The target is a glutaredoxin-like protein from Streptomyces.

Target sequence: MQGTLTMYSTTWCGYCRRLKSQLDREGISYVEINIEEDPQSAAFVEKANNGNQTVPTVLVVPPNGGENIVMTNPSLAQVKQALAI

Starting nanobody, numbered sequentially along the chain: QVQLQESGGGLVQTGGSLRLSCKASGRTSSLLYMAWSRQAPGKQREFVASIFLVLGVPYYSGSVKGRFTVSRDNAKETVYLQMNDLKPEDSAVYYCAAARLPPKSDNLDSYEYWGRGTQVTVSS

Backbone model:
């Protein structure tokens, strides 16, 4: 079972664009959610980041049933490790 | 293979309260969202509330915000809908739904699993 990756972003997020570029270059699939347009996702990001809507925030559902992983502004290497790739 | 079973529906007077439950069973570890919707006769299915199972983050439709509370019990794989200050327009069949991928807020089309529903009737 492949893991899944969700990136929470905003339209004008430089770190988000960099991480997306890195993921795209390596062919790593993800779902992107713009928190400016999605109140529940904004609330999630806020709760994950001590009250701040810090982006990028990523959610990894790892393969084979491990615990879900939430990371704020992760490196590509951290994302790959969480996806077990 | 996720199965959802709603319970707790019934008849209640205007201003009353009711608590619905939705128990998830099967391969539940991949679920990220659970939600409540409702459908009254002759009307379209309507989003009521959802809970993002990561950190337990709720979201409510405007028509129920402040009156309804969604919550979860991870140990029992159960989500609840506490409905307070009920009105006749809240009468409907209430359905539980679940998703493995993050839906956009209030977008019922993203939910993959659905229960059979429980009837709530609010008398005036």
């Amino acid at each position: 079972m492949q893991g899944t990756l969700t990136m929470y972003s905003t339209t004008w997020c430089g770190y988000c664009r960099r991480l997306k570029s890195q993921l795209d270059r390596e062919g790593i699939s993800y779902v992107e959610i713009n928190i400016e347009e999605d109140p529940q996702s904004a609330a999630f990001v806020e709760k994950a980041n001590n009250g701040n809507q810090t982006v990028p925030t990523v959610l990894v559902v790892p393969p084979n049933g491990g615990e879900n992983i939430v990371m704020t502004n992760p490196s590509l290497a951290q994302v790959k490790q969480a996806l077990a790739i | 293979q996720v199965q959802l079973q709603e319970s707790g529906g019934g008849l209640v007077q205007t201003g009353g309260s009711l608590r619905l439950s939705c128990k998830a069973s099967g391969r539940t570890s991949s679920l990220l969202y659970m939600a409540w919707s409702r459908q009254a006769p002759g009307k379209q299915r309507e989003f009521v509330a959802s809970i993002f199972l990561v950190l337990g983050v709720p979201y409510y439709s405007g028509s129920v915000k402040g009156r309804f509370t969604v919550s979860r019990d991870n140990a029992k794989e159960t989500v609840y809908l506490q409905m307070n200050d009920l009105k006749p327009e809240d009468s409907a069949v209430y359905y539980c739904a679940a998703a493995r991928l993050p839906p956009k807020s209030d977008n019922l089309d993203s939910y993959e699993y659905w229960g059979r529903g429980t009837q709530v009737t609010v008398s005036s």

All structures and outcomes here are computed by a prediction model, not measured, and real binding may differ.

## Mutant 1: V57L

Following V57L, the complex shows greatly impaired predicted binding relative to the reference, meaning the best design so far (here, the starting nanobody). The binder's V57, in CDR2, lies against A43 and F44 on a target helix, while its backbone hydrogen-bonds to the target's Q40. With leucine, the model cannot place the binder reliably. A backbone hydrogen bond requires close approach, so the longer side chain may simply lack room. The reference keeps valine.

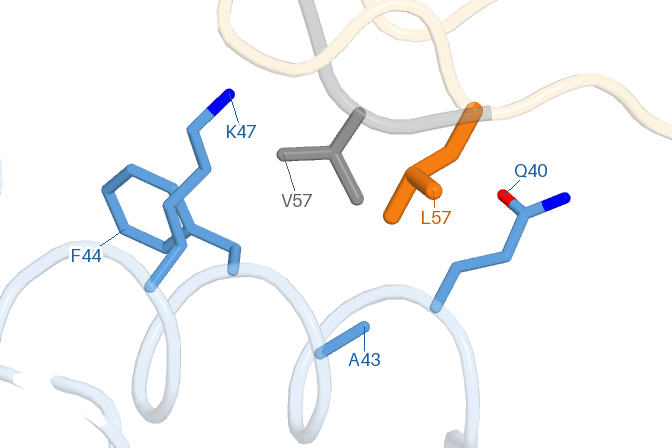
V57L near the target's Q40, A43, F44 and K47, with the old side chain in gray, the new one in orange and target residues in blue. The close-ups each come from a single predicted structure, whose polar contacts are dashed; the discussion ignores those that don't recur across predictions.

## Mutant 2: V57G

For V57G, the predicted binding outlook is strongly negative. Again, no trustworthy binding arrangement emerges. Glycine can still make backbone hydrogen bonds, but it offers no side chain to the target's A43 and F44, and it makes the chain more flexible. Since both enlarging and removing the side chain are costly, this site probably needs a close fit.

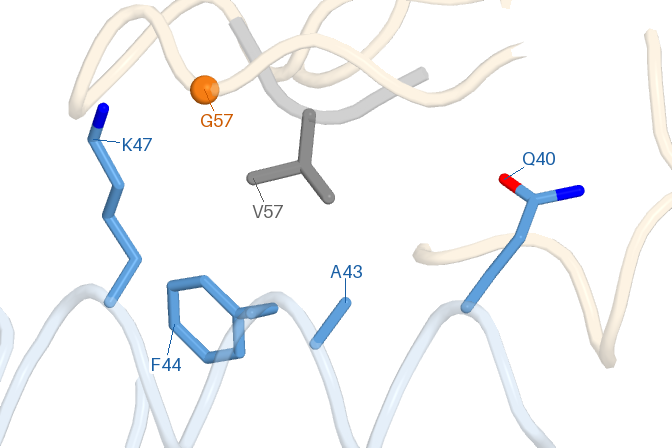
V57G near the target's Q40, A43, F44 and K47.

## Mutant 3: Y59D

The model's call for Y59D is that binding is sharply down. In the reference, this CDR2 tyrosine rests on the target's P39 and Q40, at the start of the helix. Aromatic rings make good partners for proline, whereas aspartate is short, charged and costly to strip of water. The mutant's position on the target is uncertain, plausibly because that broad packing surface is gone. Tyrosine stays.

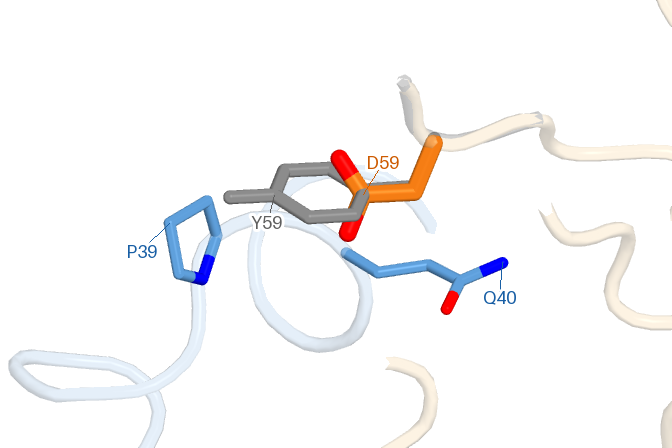
Y59D laid onto the earlier design's pose, beside the target's P39 and Q40.

## Mutant 4: V57T and K104R

By the model's reckoning, the V57T/K104R mutant is a far weaker binder than the reference. Threonine has nearly valine's shape, but would bring a hydroxyl to the nonpolar contact with the target's A43 and F44. The binder's K104, in CDR3, only grazes the target's D38, and arginine preserves its charge. The polar change at 57 is the likelier culprit, but with two mutations and no dependable model of the complex, we cannot separate them. Neither is kept.

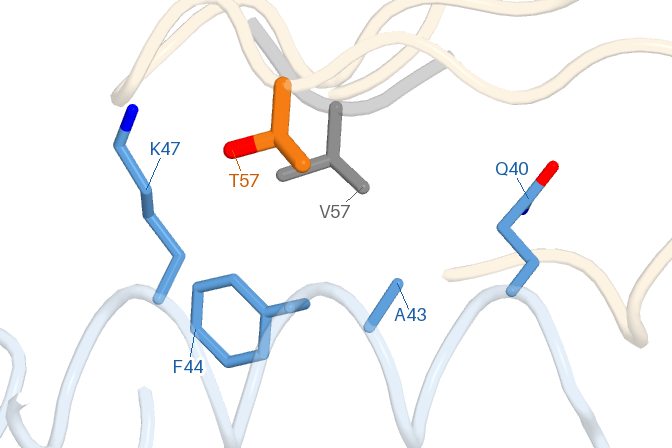
V57T near the target's Q40, A43, F44 and K47.

## Mutant 5: S105F

The S105F mutant is predicted to bind the target much worse. The binder's S105, in CDR3, makes hydrogen bonds to the target's D38 through both backbone and side chain, and another to the backbone of the target's Q40. Phenylalanine removes the hydroxyl and brings a large ring to this polar spot where a loop enters the helix. Either change could explain why the model finds no convincing placement, and the mutation is dropped.

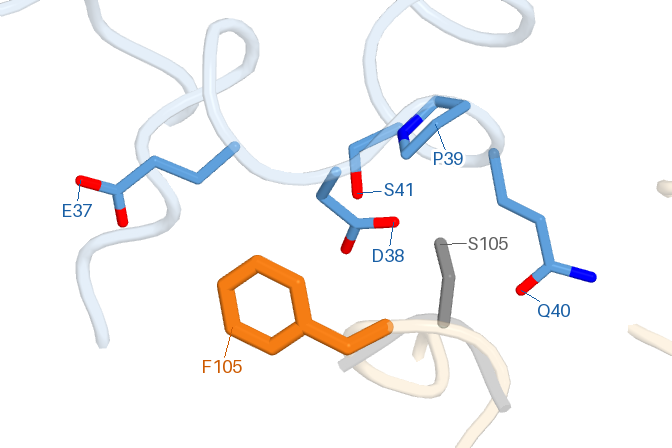
S105F beside the target's E37, D38, P39, Q40 and S41.

## Mutant 6: L55K

Following L55K, the modelled complex shows severely impaired binding. The binder's L55, in CDR2, nestles among the target's F44, K47 and A48, and its backbone hydrogen-bonds to that K47. The lysine mutant has no well-defined bound position. It probably suffers both from losing a branched hydrophobic side chain and from bringing a positive charge near the target's own lysine. Leucine is retained.

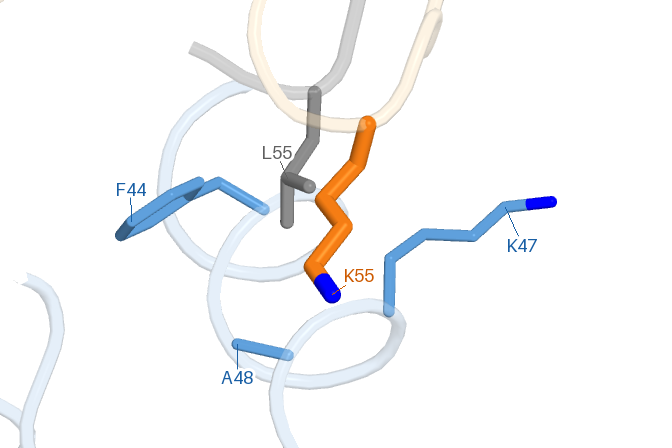
L55K near the target's F44, K47 and A48.

## Mutant 7: F52L and Y59A

The computed binding outlook for F52L with Y59A is strongly negative. In the reference, the binder's F52 contacts the target's F44 and L59, bridging the helix and a strand, while the binder's Y59 covers the target's P39 and Q40. The mutant loses both CDR2 rings and cannot be positioned with confidence. Reduced packing is a reasonable explanation, though we cannot apportion the blame. Both rings remain in the reference.

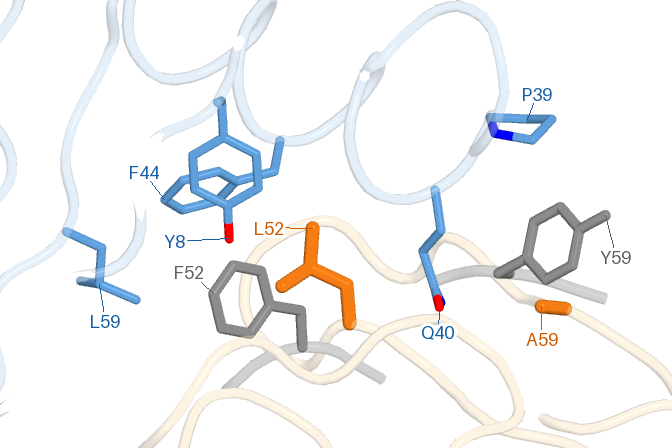
F52L and Y59A with the target's Y8, P39, Q40, F44 and L59.

## Mutant 8: S105T

Here is the prediction for S105T: binding is up. Threonine keeps all of serine's hydrogen bonds to the target's D38 and the backbone of Q40, and now also packs against the target's P39 and Q40. Its extra methyl group is the likely source of the gain. Compare this with phenylalanine: the site seems to welcome a little more bulk when the hydroxyl is preserved. This mutant becomes the reference.

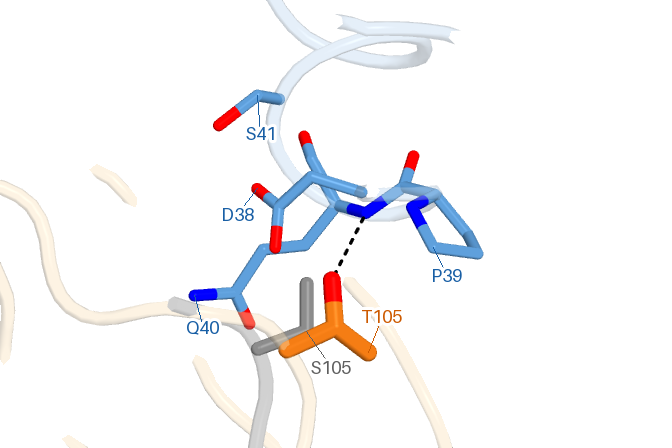
S105T beside the target's D38, P39, Q40 and S41.

## Mutant 9: L32I and G56D

In the model's estimate, the L32I/G56D mutant is about as good a binder as the reference. The binder's L32, in CDR1, sits against the target's strand residues L59 and V61. Isoleucine, which branches closer to the backbone, only brushes those two and the target's N68. Position 56, in CDR2, has no consistent target contact as either glycine or aspartate. The mutations could each be neutral or could offset one another, and the reference is unchanged.

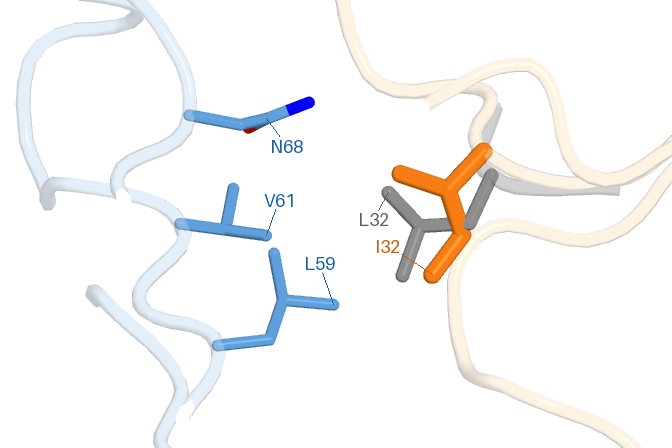
L32I near the target's L59, V61 and N68.

## Mutant 10: S50E

The S50E mutant is expected to bind the target far worse. The binder's S50, in CDR2, hydrogen-bonds to the target's Q40, which is also surrounded by the binder's Y33, V57, Y59 and T105. Glutamate can accept hydrogen bonds, but it is longer and charged, and probably does not fit such a crowded site. The model settles on no reliable complex, and serine stays.

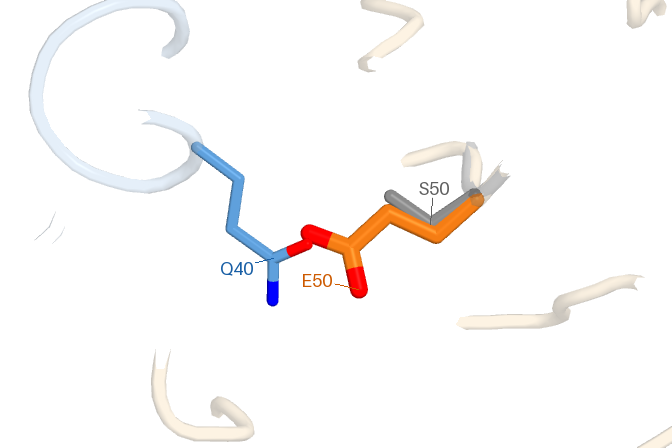
S50E laid onto the earlier design's pose, beside the target's Q40.

## Mutant 11: G56D and S110G

Following G56D and S110G together, the complex shows improved predicted binding. Neither position 56 in CDR2 nor position 110 in CDR3 touches the target consistently, before or after, so the contacts do not explain this result. An effect on loop shape is possible. G56D has appeared only alongside another mutation and S110G only here, so neither can take the credit alone. Both join S105T in the new reference.

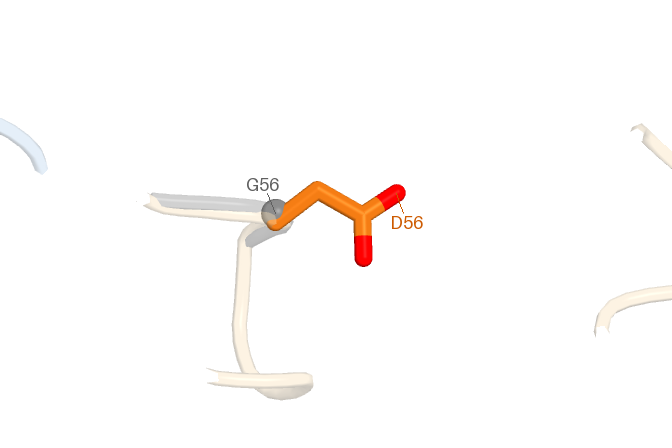
G56D, with no target residue close enough to be drawn.

## Mutant 12: P102N

With P102N, the modelled binding outlook is positive. The proline in CDR3 packs against the target's strand residue I33. Asparagine keeps that contact and adds hydrogen bonds to the target's D38 and S41. An amide can both donate and accept hydrogen bonds, which probably suits this polar patch better than proline's hydrocarbon ring.

The rest of the interface adjusts too. The backbone hydrogen bonds from the binder's L55 and V57 to the target's K47 and Q40, present at the start but absent from the reference, return. Meanwhile, the binder's L32, Y33 and V57 lose packing against the target's L59, Q40 and K47, respectively. P102N is carried into the reference.

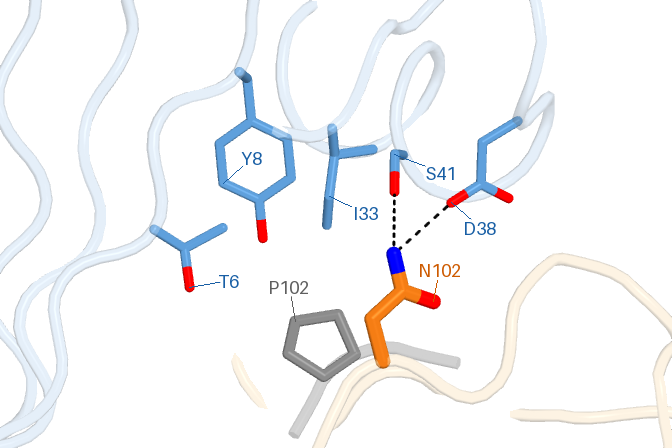
P102N with the target's T6, Y8, I33, D38 and S41.

## Mutant 13: L32I and K104M

The model's call for L32I with K104M is that binding is down. Isoleucine maintains leucine's contact with the target's V61. Methionine lies against the target's D38, which lysine only skims, and the binder's F52 and V57 gain contacts with the target's L59 and K47, respectively. More contact is evidently no guarantee of a better prediction. Removing a positive charge beside an aspartate may be the cost, but K104M is not tested alone. Neither mutation is kept.

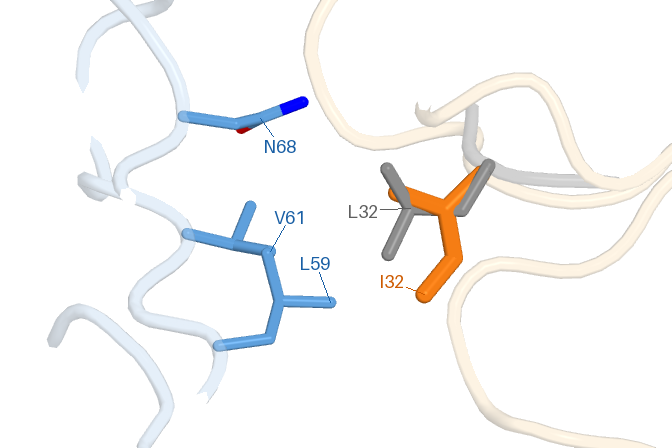
L32I near the target's L59, V61 and N68.

## Mutant 14: V54W

By the model's reckoning, the V54W mutant is a much weaker binder than the reference. The binder's V54, in CDR2, fits against the target's F44 and L59. Tryptophan still touches F44 but trades L59 for the target's N68 and V70. Elsewhere, the binder's Y33 and F52 pick up contacts with the target's Q40 and L59, respectively. The large ring may be too big for valine's niche, with the new contacts offering poor compensation. Valine stays.

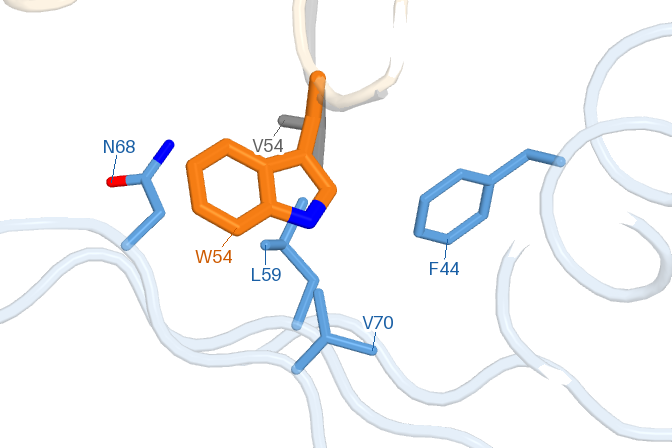
V54W with the target's F44, L59, N68 and V70.

## Mutant 15: F52V and Y59N

The F52V/Y59N mutant is predicted to bind the target far worse. Valine at 52 keeps phenylalanine's contact with the target's F44 and also touches the target's Q40. Asparagine at 59 meets that Q40, as tyrosine does. The binder also gains contacts from L32 to the target's L59 and from V54 to the target's N68, plus a hydrogen bond from Y33 to the target's Y8. Yet two broad rings have become small side chains, which probably cover the same partners less completely. The pair is dropped.

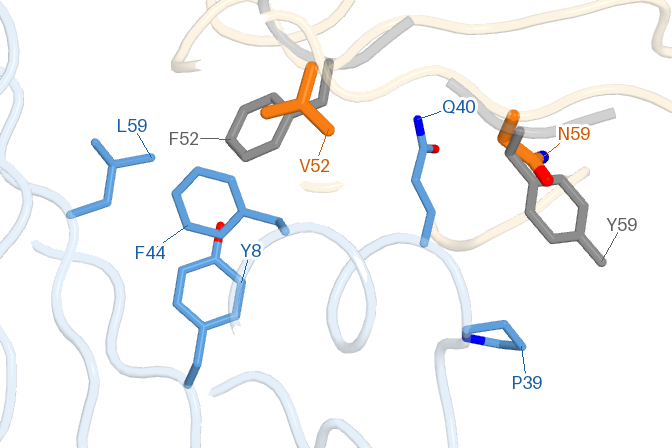
F52V and Y59N with the target's Y8, P39, Q40, F44 and L59.

## Mutant 16: F52V

Following F52V alone, the complex shows impaired predicted binding, though less severely than with Y59N added. Valine again touches the target's Q40 and F44, and the binder's L32, Y33 and V54 make the same new contacts as in the double mutant. These apparently cannot replace an aromatic ring against the target's F44. The comparison also suggests that Y59N carries its own cost, consistent with every other mutant lacking that tyrosine. The reference keeps F52.

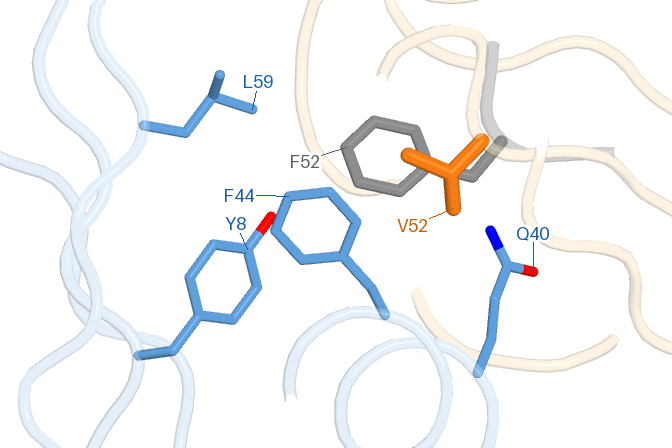
F52V with the target's Y8, Q40, F44 and L59.

## What this target wants from a binder

The best design is mutant 12, which carries G56D, P102N, S105T and S110G. It has a confidently modelled interface and is predicted to bind far better than the starting nanobody.

Final sequence: QVQLQESGGGLVQTGGSLRLSCKASGRTSSLLYMAWSRQAPGKQREFVASIFLVLDVPYYSGSVKGRFTVSRDNAKETVYLQMNDLKPEDSAVYYCAAARLNPKTDNLDGYEYWGRGTQVTVSS

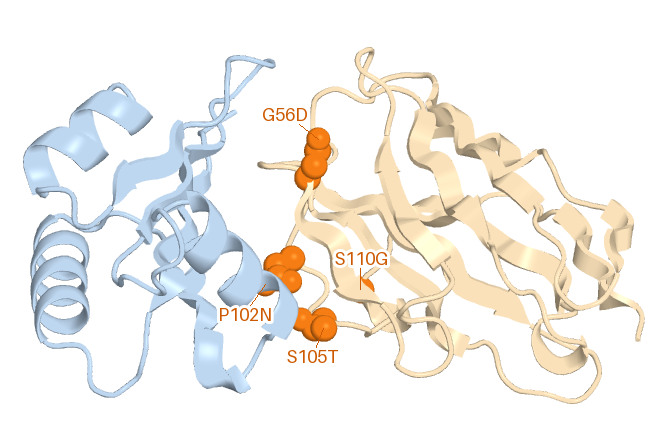
The whole final complex, with the target in pale blue, the binder in pale orange and side chains that differ from the start as orange spheres.

The predictions favor a closely fitted, largely hydrophobic CDR2 around the target's F44 and its helix. On the binder, that means an aromatic ring at 52, compact valines at 54 and 57, and leucine at 55, with the backbones of 55 and 57 hydrogen-bonding to the target's K47 and Q40. That Q40 is best served by a small serine at 50 and a tyrosine at 59. In CDR1, leucine at 32 adds a hydrophobic contact with the target's V61.

Around the target's D38 and the start of the helix, the predictions favor small, neutral hydrogen-bonding side chains in CDR3: asparagine at 102 and threonine at 105. The binder's D56 and G110 are favored as a pair, for reasons the contacts do not reveal.

The model disfavors extra bulk at 54 and 57, glycine at 57, a large ring at 105, loss of the rings at 52 and 59, and the charged replacements tried at 50, 55 and 59. New contacts tend to help when they preserve the existing fit, and seldom make up for disturbing it.